Researcher: This site, on a GRAM domain-containing protein from Clostridium, sets greasy tryptophan, isoleucine and leucine side chains beside glutamines, an arginine and exposed backbone. A binder has to cover the former without stranding the polar groups of the latter.

The target sequence is: MNKIDIDKGEKIILWSQGSLWVRDSWRQGYFFLTSRRIVFNNVAKKTLEIKLNNIIKLGIEKRVWILGIRIRQLCIDFEDEQGNKRAFIALGKPKTWSSAIKDSMTLSIAERGIFNGTDSESADNTY

The starting minibinder, 65 residues long, is: NEILKLAKKAKKEAKKEMRKYPKPKTQEQKEYYYEKAKNKVIKKVGPKLEKLVEDLFFALFFLDN

Structure prediction before any mutation:
Amino acid sequence: MNKIDIDKGEKIILWSQGSLWVRDSWRQGYFFLTSRRIVFNNVAKKTLEIKLNNIIKLGIEKRVWILGIRIRQLCIDFEDEQGNKRAFIALGKPKTWSSAIKDSMTLSIAERGIFNGTDSESADNTY
Amino acid sequence: NEILKLAKKAKKEAKKEMRKYPKPKTQEQKEYYYEKAKNKVIKKVGPKLEKLVEDLFFALFFLDN
Repeated sequence: MNKIDIDKGEKIILWSQGSLWVRDSWRQGYFFLTSRRIVFNNVAKKTLEIKLNNIIKLGIEKRVWILGIRIRQLCIDFEDEQGNKRAFIALGKPKTWSSAIKDSMTLSIAERGIFNGTDSESADNTY
Repeated sequence: NEILKLAKKAKKEAKKEMRKYPKPKTQEQKEYYYEKAKNKVIKKVGPKLEKLVEDLFFALFFLDN
């Protein structure tokens, strides 16, 4: 199991082995969901970080993997410094992860002091 | 073609090897079975298919199929 460096006040919620799609191949490693971000580590190096506040869309799609085999993949649209991006993540329990990410996004909003719990944006919570 | 035939052989060998392992009860046991099974099939099909065999067994042991 890989180690993750977390910030003060940050908590690890879930971790799992999985694969990240990078350019033209699947990279095996470990995913961590924390109270603030999703992190992928490969060979003791952080390869991807998605802050929960930067997630635009989250879903599960059955997509082609290898040799025409289709698997359920967690699909995350997010924004970083370079623009809008999409991550494809293969996990053993993608539905569990989707729910945990949605819950963590809600908690992150409340932690920022948005007490009404009402999202004033027109974004539909399509969980 | 020749690559596709080799890949299909690797898939067949991986599924055959997978039948030899009971359902793992712990994460540590799952990782042990994964390493043992993939290395055995890599020996059978050759090092050029190592990545393919690794991905097949990773899916069989760790992914939602």

How do they meet?

Modeller: The binder's third helix and the loop after it lie against the target's strands and loops, around Trp65 and Leu91. Its first helix reaches the target's Leu67 and Ile69, and its second hydrogen-bonds to the target's Gln17 and Gln28. All structures and binding effects here are computed, and only experiments could confirm them. Each trial is compared with the baseline, the best design so far.

Researcher: What does E31Y/D55Y do?

Modeller: It ranks about level with the start, which remains the baseline. The binder's Glu31, in the second helix, only grazes the target's Gln17 and Tyr30, while its Asp55, in the third, rests against the target's Trp65. The variant cannot be placed reliably, so what the tyrosines touch is unknown.

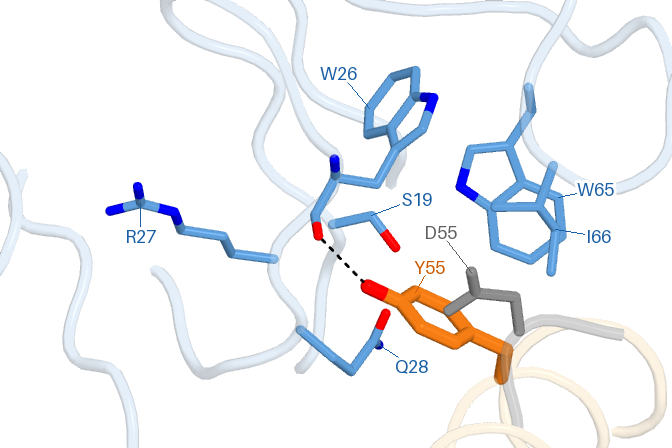
D55Y beside the target's Gln28, Trp65 and Ile66, with the old side chain gray, the new one orange and target residues blue. These views use one predicted model apiece and draw its polar contacts as dashes; only those that persist from model to model count as bonds in the text.

Researcher: And A59M, in the third helix?

Modeller: The modelled interface improves, and this becomes the baseline. The binder's Ala59 touches only the target's Trp65, whereas Met59 also reaches Ile69. A long, flexible, nonpolar side chain probably fills space that a methyl group leaves empty. Elsewhere, the binder's Asp55 gains contact with the target's Ile66, and its Lys11 loses the target's Leu67.

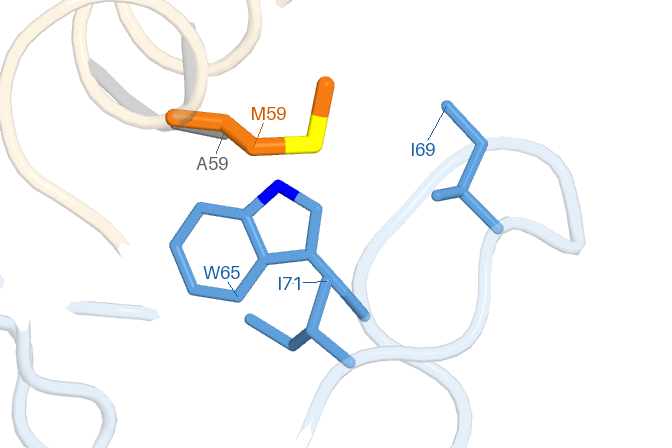
A59M with the target's Trp65, Ile69 and Ile71.

Researcher: What about L63F, in the loop after that helix?

Modeller: It ranks far worse. The binder's Leu63 nestles among the target's Trp65, Ala90 and Leu91, and with phenylalanine no dependable binding arrangement emerges. Both residues are hydrophobic, so the rigid, wider ring may simply be the wrong shape.

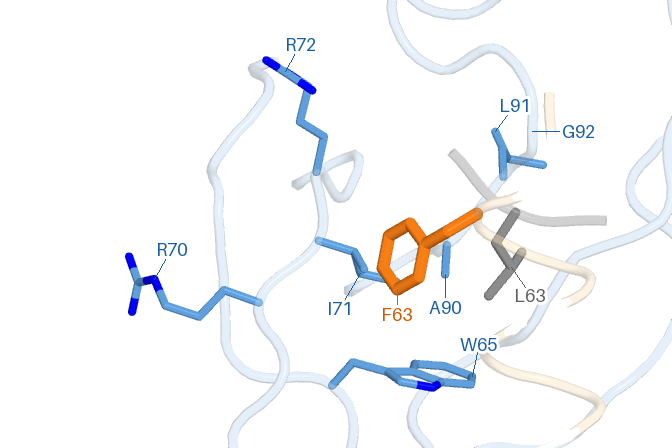
L63F laid onto the earlier design's pose, near the target's Trp65, Ala90 and Leu91.

Researcher: How does E31F/E54I/F62E/L63N fare?

Modeller: It is expected to be a much weaker binder. In the baseline, the binder's Glu31 touches the target's Gln17 and hydrogen-bonds to Tyr30, and its Glu54 makes a backbone hydrogen bond with the target's Gln28. The binder's Phe62 lies against the target's Gln17 and pairs with the backbone of Gly92. The variant's position is uncertain. Making binder residues 62 and 63 polar plausibly spoils their packing, but no single substitution can be blamed.

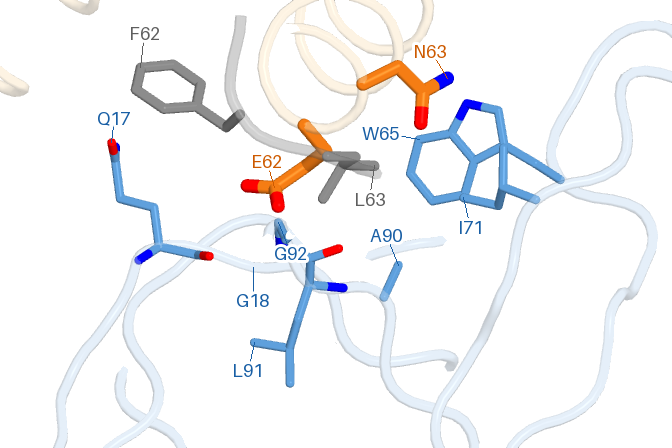
L63N and F62E laid onto the earlier design's pose, near the target's Gln17, Trp65 and Leu91.

Researcher: And K51I/F58V/D64Y/N65I?

Modeller: The modelled interface deteriorates sharply, leaving no trustworthy pose. The binder's Lys51 hydrogen-bonds to the backbone of the target's Trp26, and its Phe58 covers the target's Gln17, Gly18 and Gln28. Its Asp64 forms a salt bridge with the target's Arg72, while its Asn65 just brushes the target's Ile71. The substitutions remove both charges and the broad ring of Phe58 together, and any of those losses could matter.

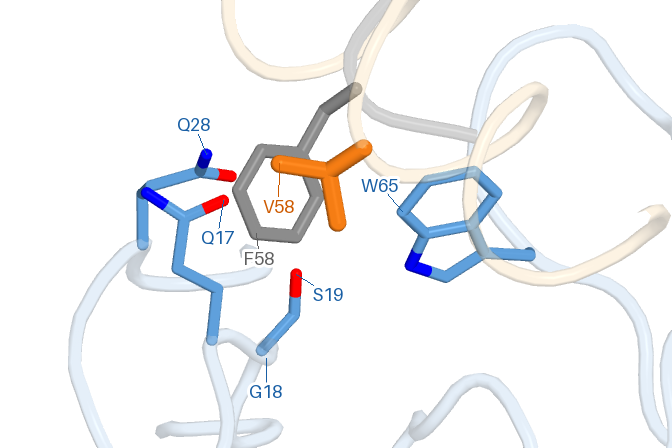
F58V with the target's Gln17, Gly18 and Gln28.

Researcher: What happens with K11N/L63V?

Modeller: It scores far below the baseline and has no well-defined placement. The binder's Lys11, in the first helix, only skims the target's Ile69, so Leu63 is the likelier loss. Valine is shorter and branches close to the backbone, and may fall short of the target's Trp65, Ala90 and Leu91. The pair does not isolate that effect.

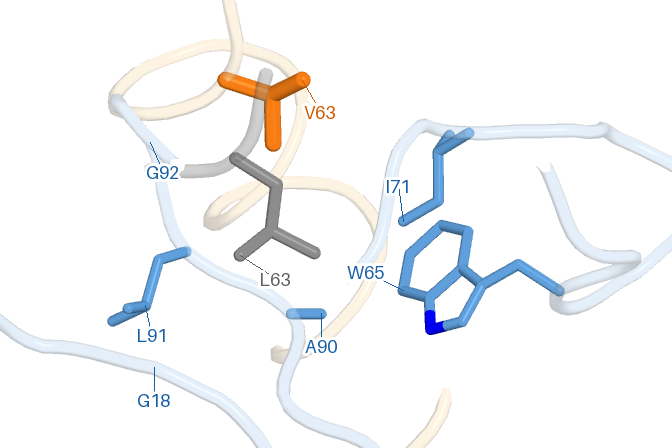
L63V with the target's Trp65, Ala90 and Leu91.

Researcher: What about D64P?

Modeller: That is predicted to diminish binding greatly. Besides its salt bridge with the target's Arg72, the binder's Asp64 hydrogen-bonds backbone to backbone with the target's Leu91 and sits against Gly92 and Pro94. Proline has no charge or backbone NH, and it restricts the loop's shape. Those differences could explain why the variant finds no convincing position.

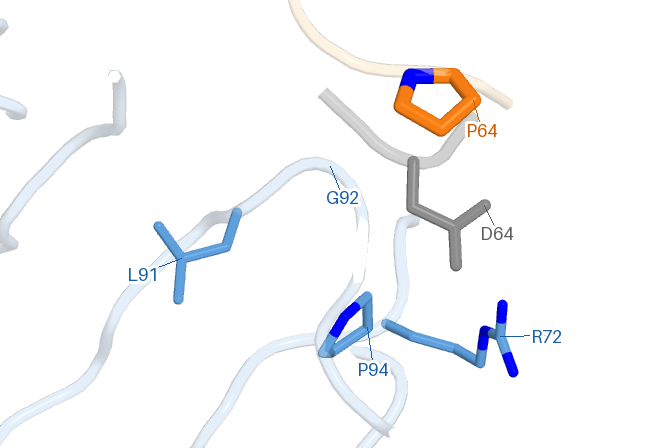
D64P with the target's Arg72, Leu91, Gly92 and Pro94.

Researcher: And D55Y/L63F together?

Modeller: The pair ranks far worse, with its pose unresolved. In this baseline the binder's Asp55 hydrogen-bonds to the target's Gln28 and touches Trp65 and Ile66. L63F alone causes a large drop, so crowding where the binder's Leu63 sits could account for the result, and the tyrosine offers no rescue.

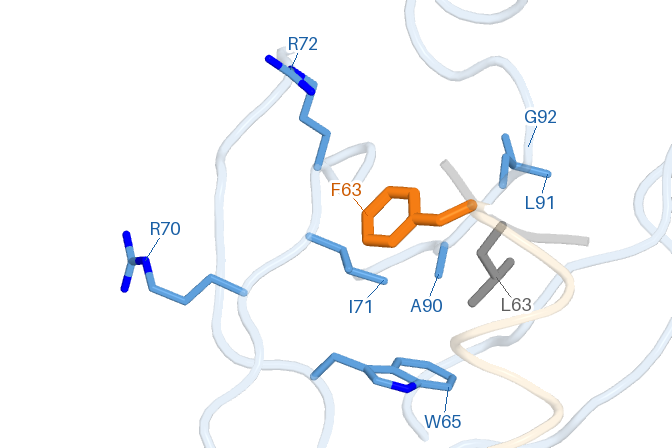
L63F laid onto the earlier design's pose, with the target's Trp65, Ile71, Ala90 and Leu91.

Researcher: What does E31Q do?

Modeller: It is predicted to boost binding and is carried forward. The binder's Glu31 touches the target's Gln17 and hydrogen-bonds to Tyr30, whereas Gln31 hydrogen-bonds to Gln17 itself. An amide can both donate and accept hydrogen bonds, which may suit the target's glutamine better than a carboxylate does. The gain comes even though the binder's Asp55 loses its bond to the target's Gln28.

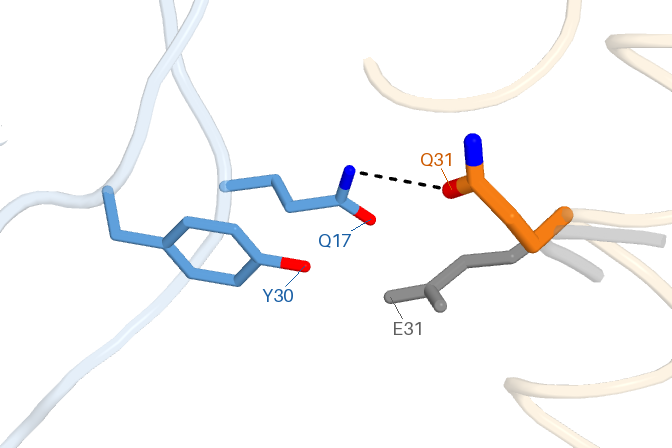
E31Q with the target's Gln17 and Tyr30.

Researcher: How about K5A/N65D?

Modeller: It scores far below the baseline. Neither the binder's Lys5, in the first helix, nor its terminal Asn65 has a persistent contact with the target, yet the variant cannot be positioned with confidence. The contacts do not explain this.

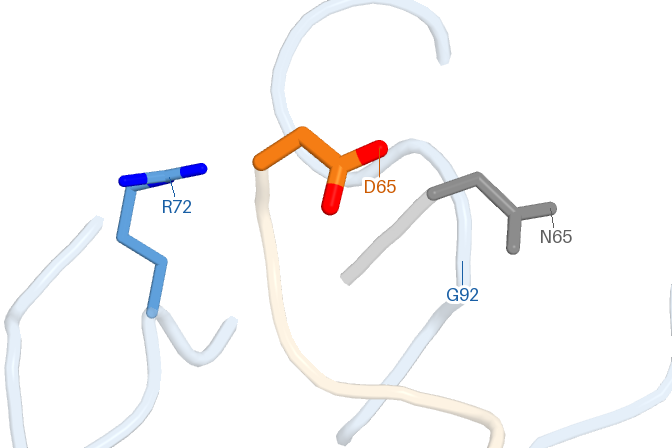
N65D laid onto the earlier design's pose, near the target's Arg72 and Gly92.

Researcher: What comes of L49M/L52V/L56A/F57L?

Modeller: The modelled interface improves, and all four substitutions enter the baseline. In the binder's third helix, Leu52 leans on the target's Leu67, and Leu56 on the target's Ile66 and Leu67. The smaller Val52 and Ala56 touch that patch only lightly. Binder positions 49 and 57 make no lasting target contact before or after. The binder's Asp55 gains a backbone hydrogen bond with the target's Trp65, so less bulk may let the helix settle differently, though the credit belongs to the set.

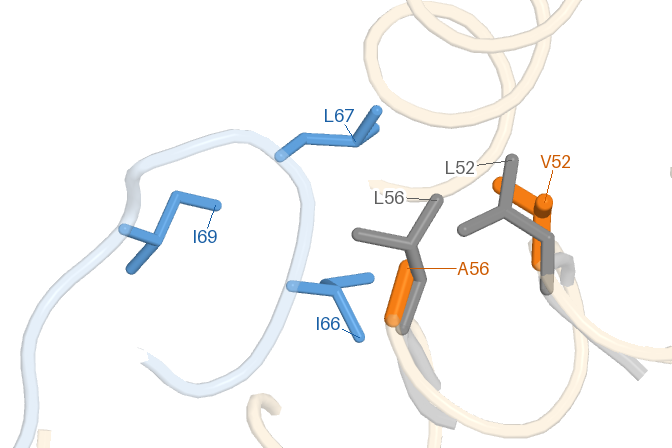
L56A and L52V with the target's Ile66, Leu67 and Ile69.

Researcher: And F62W?

Modeller: It is expected to be a far weaker binder. The binder's Phe62 lies against the target's Gln17, and Trp62 extends to Trp15 and Ser16 as well. The binder's Gln27 and Glu28 also pick up the target's Trp15. However, the binder's Ala7 loses the target's Leu67, and its Lys11 loses both Leu67 and Ile69. The larger ring seems to draw the binder toward one edge of the site at the expense of hydrophobic packing at the other.

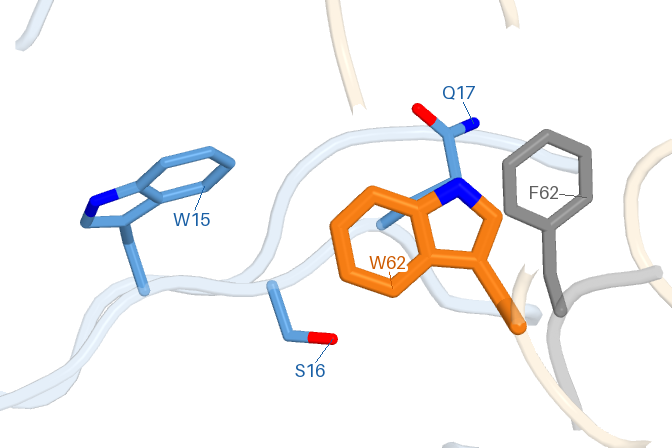
F62W with the target's Trp15, Ser16 and Gln17.

Researcher: What about D55N?

Modeller: It ranks far worse, and its placement becomes unreliable. The binder's Asp55 lies against the target's Trp65 and Ile66, with a backbone hydrogen bond to Trp65. Asparagine is nearly the same size, which points to charge or hydrogen-bonding pattern. Yet Asp55 has no salt bridge to the target, and the earlier E31Y/D55Y ranks level with the start, so the cause remains unclear.

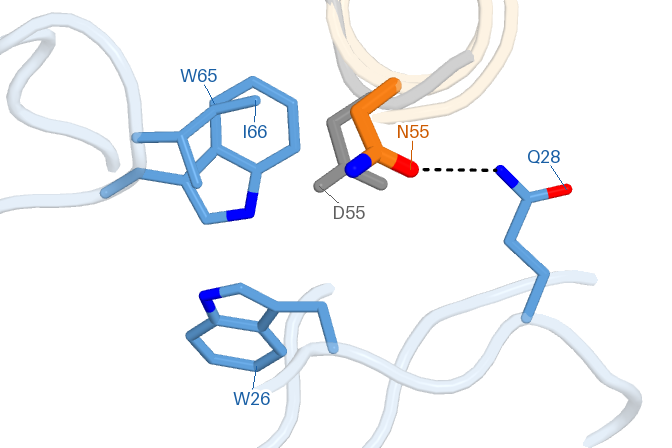
D55N with the target's Trp26, Gln28, Trp65 and Ile66.

Researcher: How does K11L/M18Y, in the first helix, compare?

Modeller: It scores above the baseline and replaces it. The binder's Leu11 touches the target's Leu67 and Ile69, just as Lys11 does, but without bringing a charge near those greasy side chains. That is a plausible source of the gain. Binder position 18 has no sustained target contact as methionine or tyrosine, although an indirect contribution cannot be excluded.

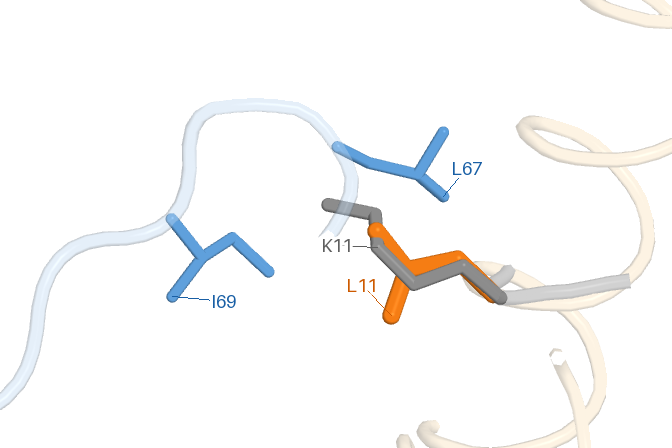
K11L with the target's Leu67 and Ile69.

Researcher: And V52L/M59A, which restores two starting residues?

Modeller: The modelled interface deteriorates greatly. The binder's Leu52 meets the target's Ile66 and Leu67 more fully than Val52 does. But where its Met59 spans the target's Trp65, Ile69 and Ile71, Ala59 keeps only Trp65. Given the earlier gain from A59M alone, losing that reach is the likely cause, though the leucine may contribute.

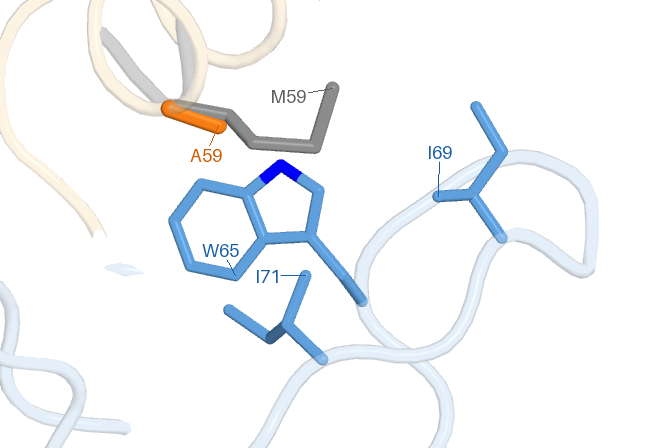
M59A with the target's Trp65, Ile69 and Ile71.

Researcher: What does L11F/F58W do?

Modeller: It ranks worse. The binder's Phe11 adds the target's Ile66 to Leu67 and Ile69. Its Trp58 keeps the contacts of Phe58 with the target's Gly18 and Gln28, adds Gln17 and Gly29, and hydrogen-bonds to Ser19 and the Gly18 backbone. The binder's Glu54 and Asp55 gain bonds to the target's Gln28, and its Leu63 reaches the target's Gly18. Against that, Asp55 loses its backbone bond with the target's Trp65, and the binder's Met59 loses the target's Ile69. The larger rings may shift the third helix out of a better fit.

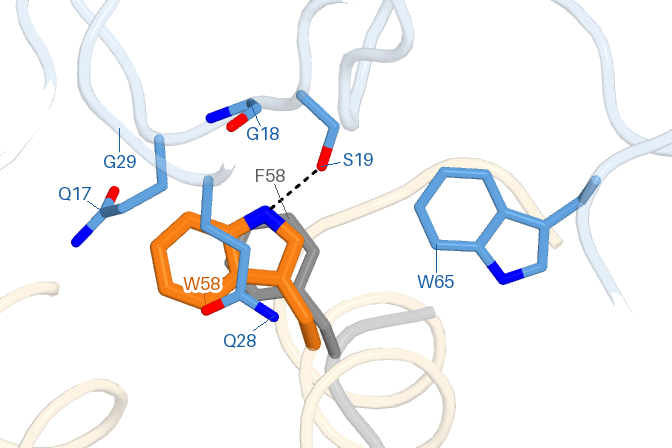
F58W with the target's Gln17, Gly18, Ser19, Gln28 and Gly29.

Researcher: What about D64T?

Modeller: It is predicted to diminish binding. The binder's Asp64 holds the target's Arg72, Leu91, Gly92 and Pro94, whereas Thr64 keeps no stable contact. Threonine retains a backbone NH but has no charge, which suggests that the salt bridge helps hold the loop where its backbone can pair with the target.

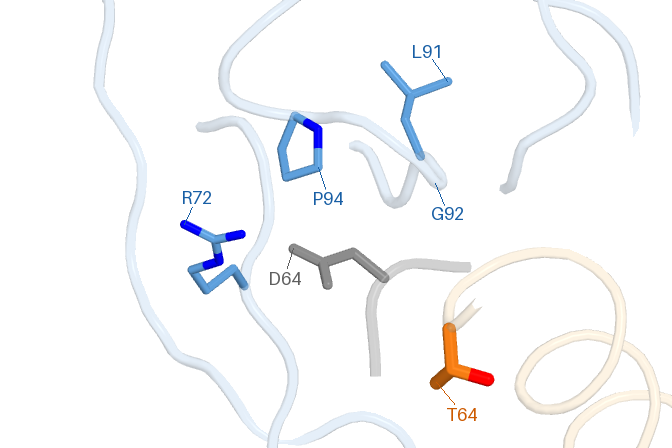
D64T with the target's Arg72, Leu91, Gly92 and Pro94.

Researcher: And K9A?

Modeller: The ranking is essentially unchanged, and the substitution is not kept. Binder position 9, in the first helix, does not engage the target as either lysine or alanine, which fits the neutral result.

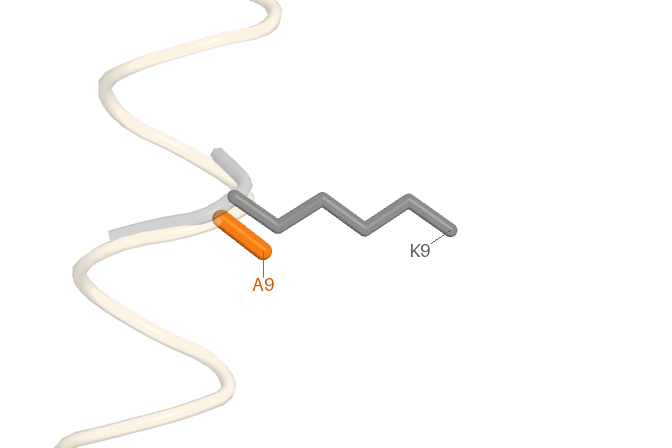
K9A, with no target residue close enough to be drawn.

Researcher: Which design is best overall?

Modeller: The one combining A59M, E31Q, L49M/L52V/L56A/F57L and K11L/M18Y. It ranks far better than the start, and its interface is predicted with confidence.

Its sequence is: NEILKLAKKALKEAKKEYRKYPKPKTQEQKQYYYEKAKNKVIKKVGPKMEKVVEDALFMLFFLDN

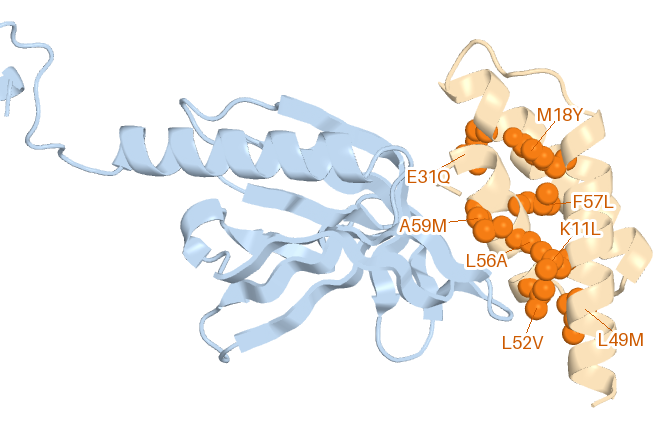
The final complex, with the target pale blue, the binder pale orange and side chains that differ from the start shown as orange spheres.

Researcher: So what does this target want from a binder?

Modeller: The predictions favor well-fitted aliphatic side chains on its hydrophobic surface. The binder's Met59 reaches across the target's Trp65, Ile69 and Ile71, and its Leu63 fits among the target's Trp65, Ile71, Ala90 and Leu91. The binder's Ala7 and Leu11 meet the target's Leu67. Leucine at 11 and smaller residues at 52 and 56 are favored, though only as parts of combined changes.

Around that core, the predictions favor keeping the binder's Asp64 for the target's Arg72, and its Asp55 beside the target's Trp65. The binder's Gln27 and Gln31 hydrogen-bond to the target's Gln17, its Tyr34 to the target's Gln28, and its Lys51 to the backbone of the target's Trp26. Phenylalanines at binder positions 58 and 62 cover the strand surface around the target's Gln17 and Gly18.

They disfavor shortening Met59, replacing Leu63 or Asp64, and putting asparagine at 55. They also disfavor tryptophan at 62 and the pairing of Phe11 with Trp58, where extra contacts come at the cost of the binder's hold around the target's Ile69.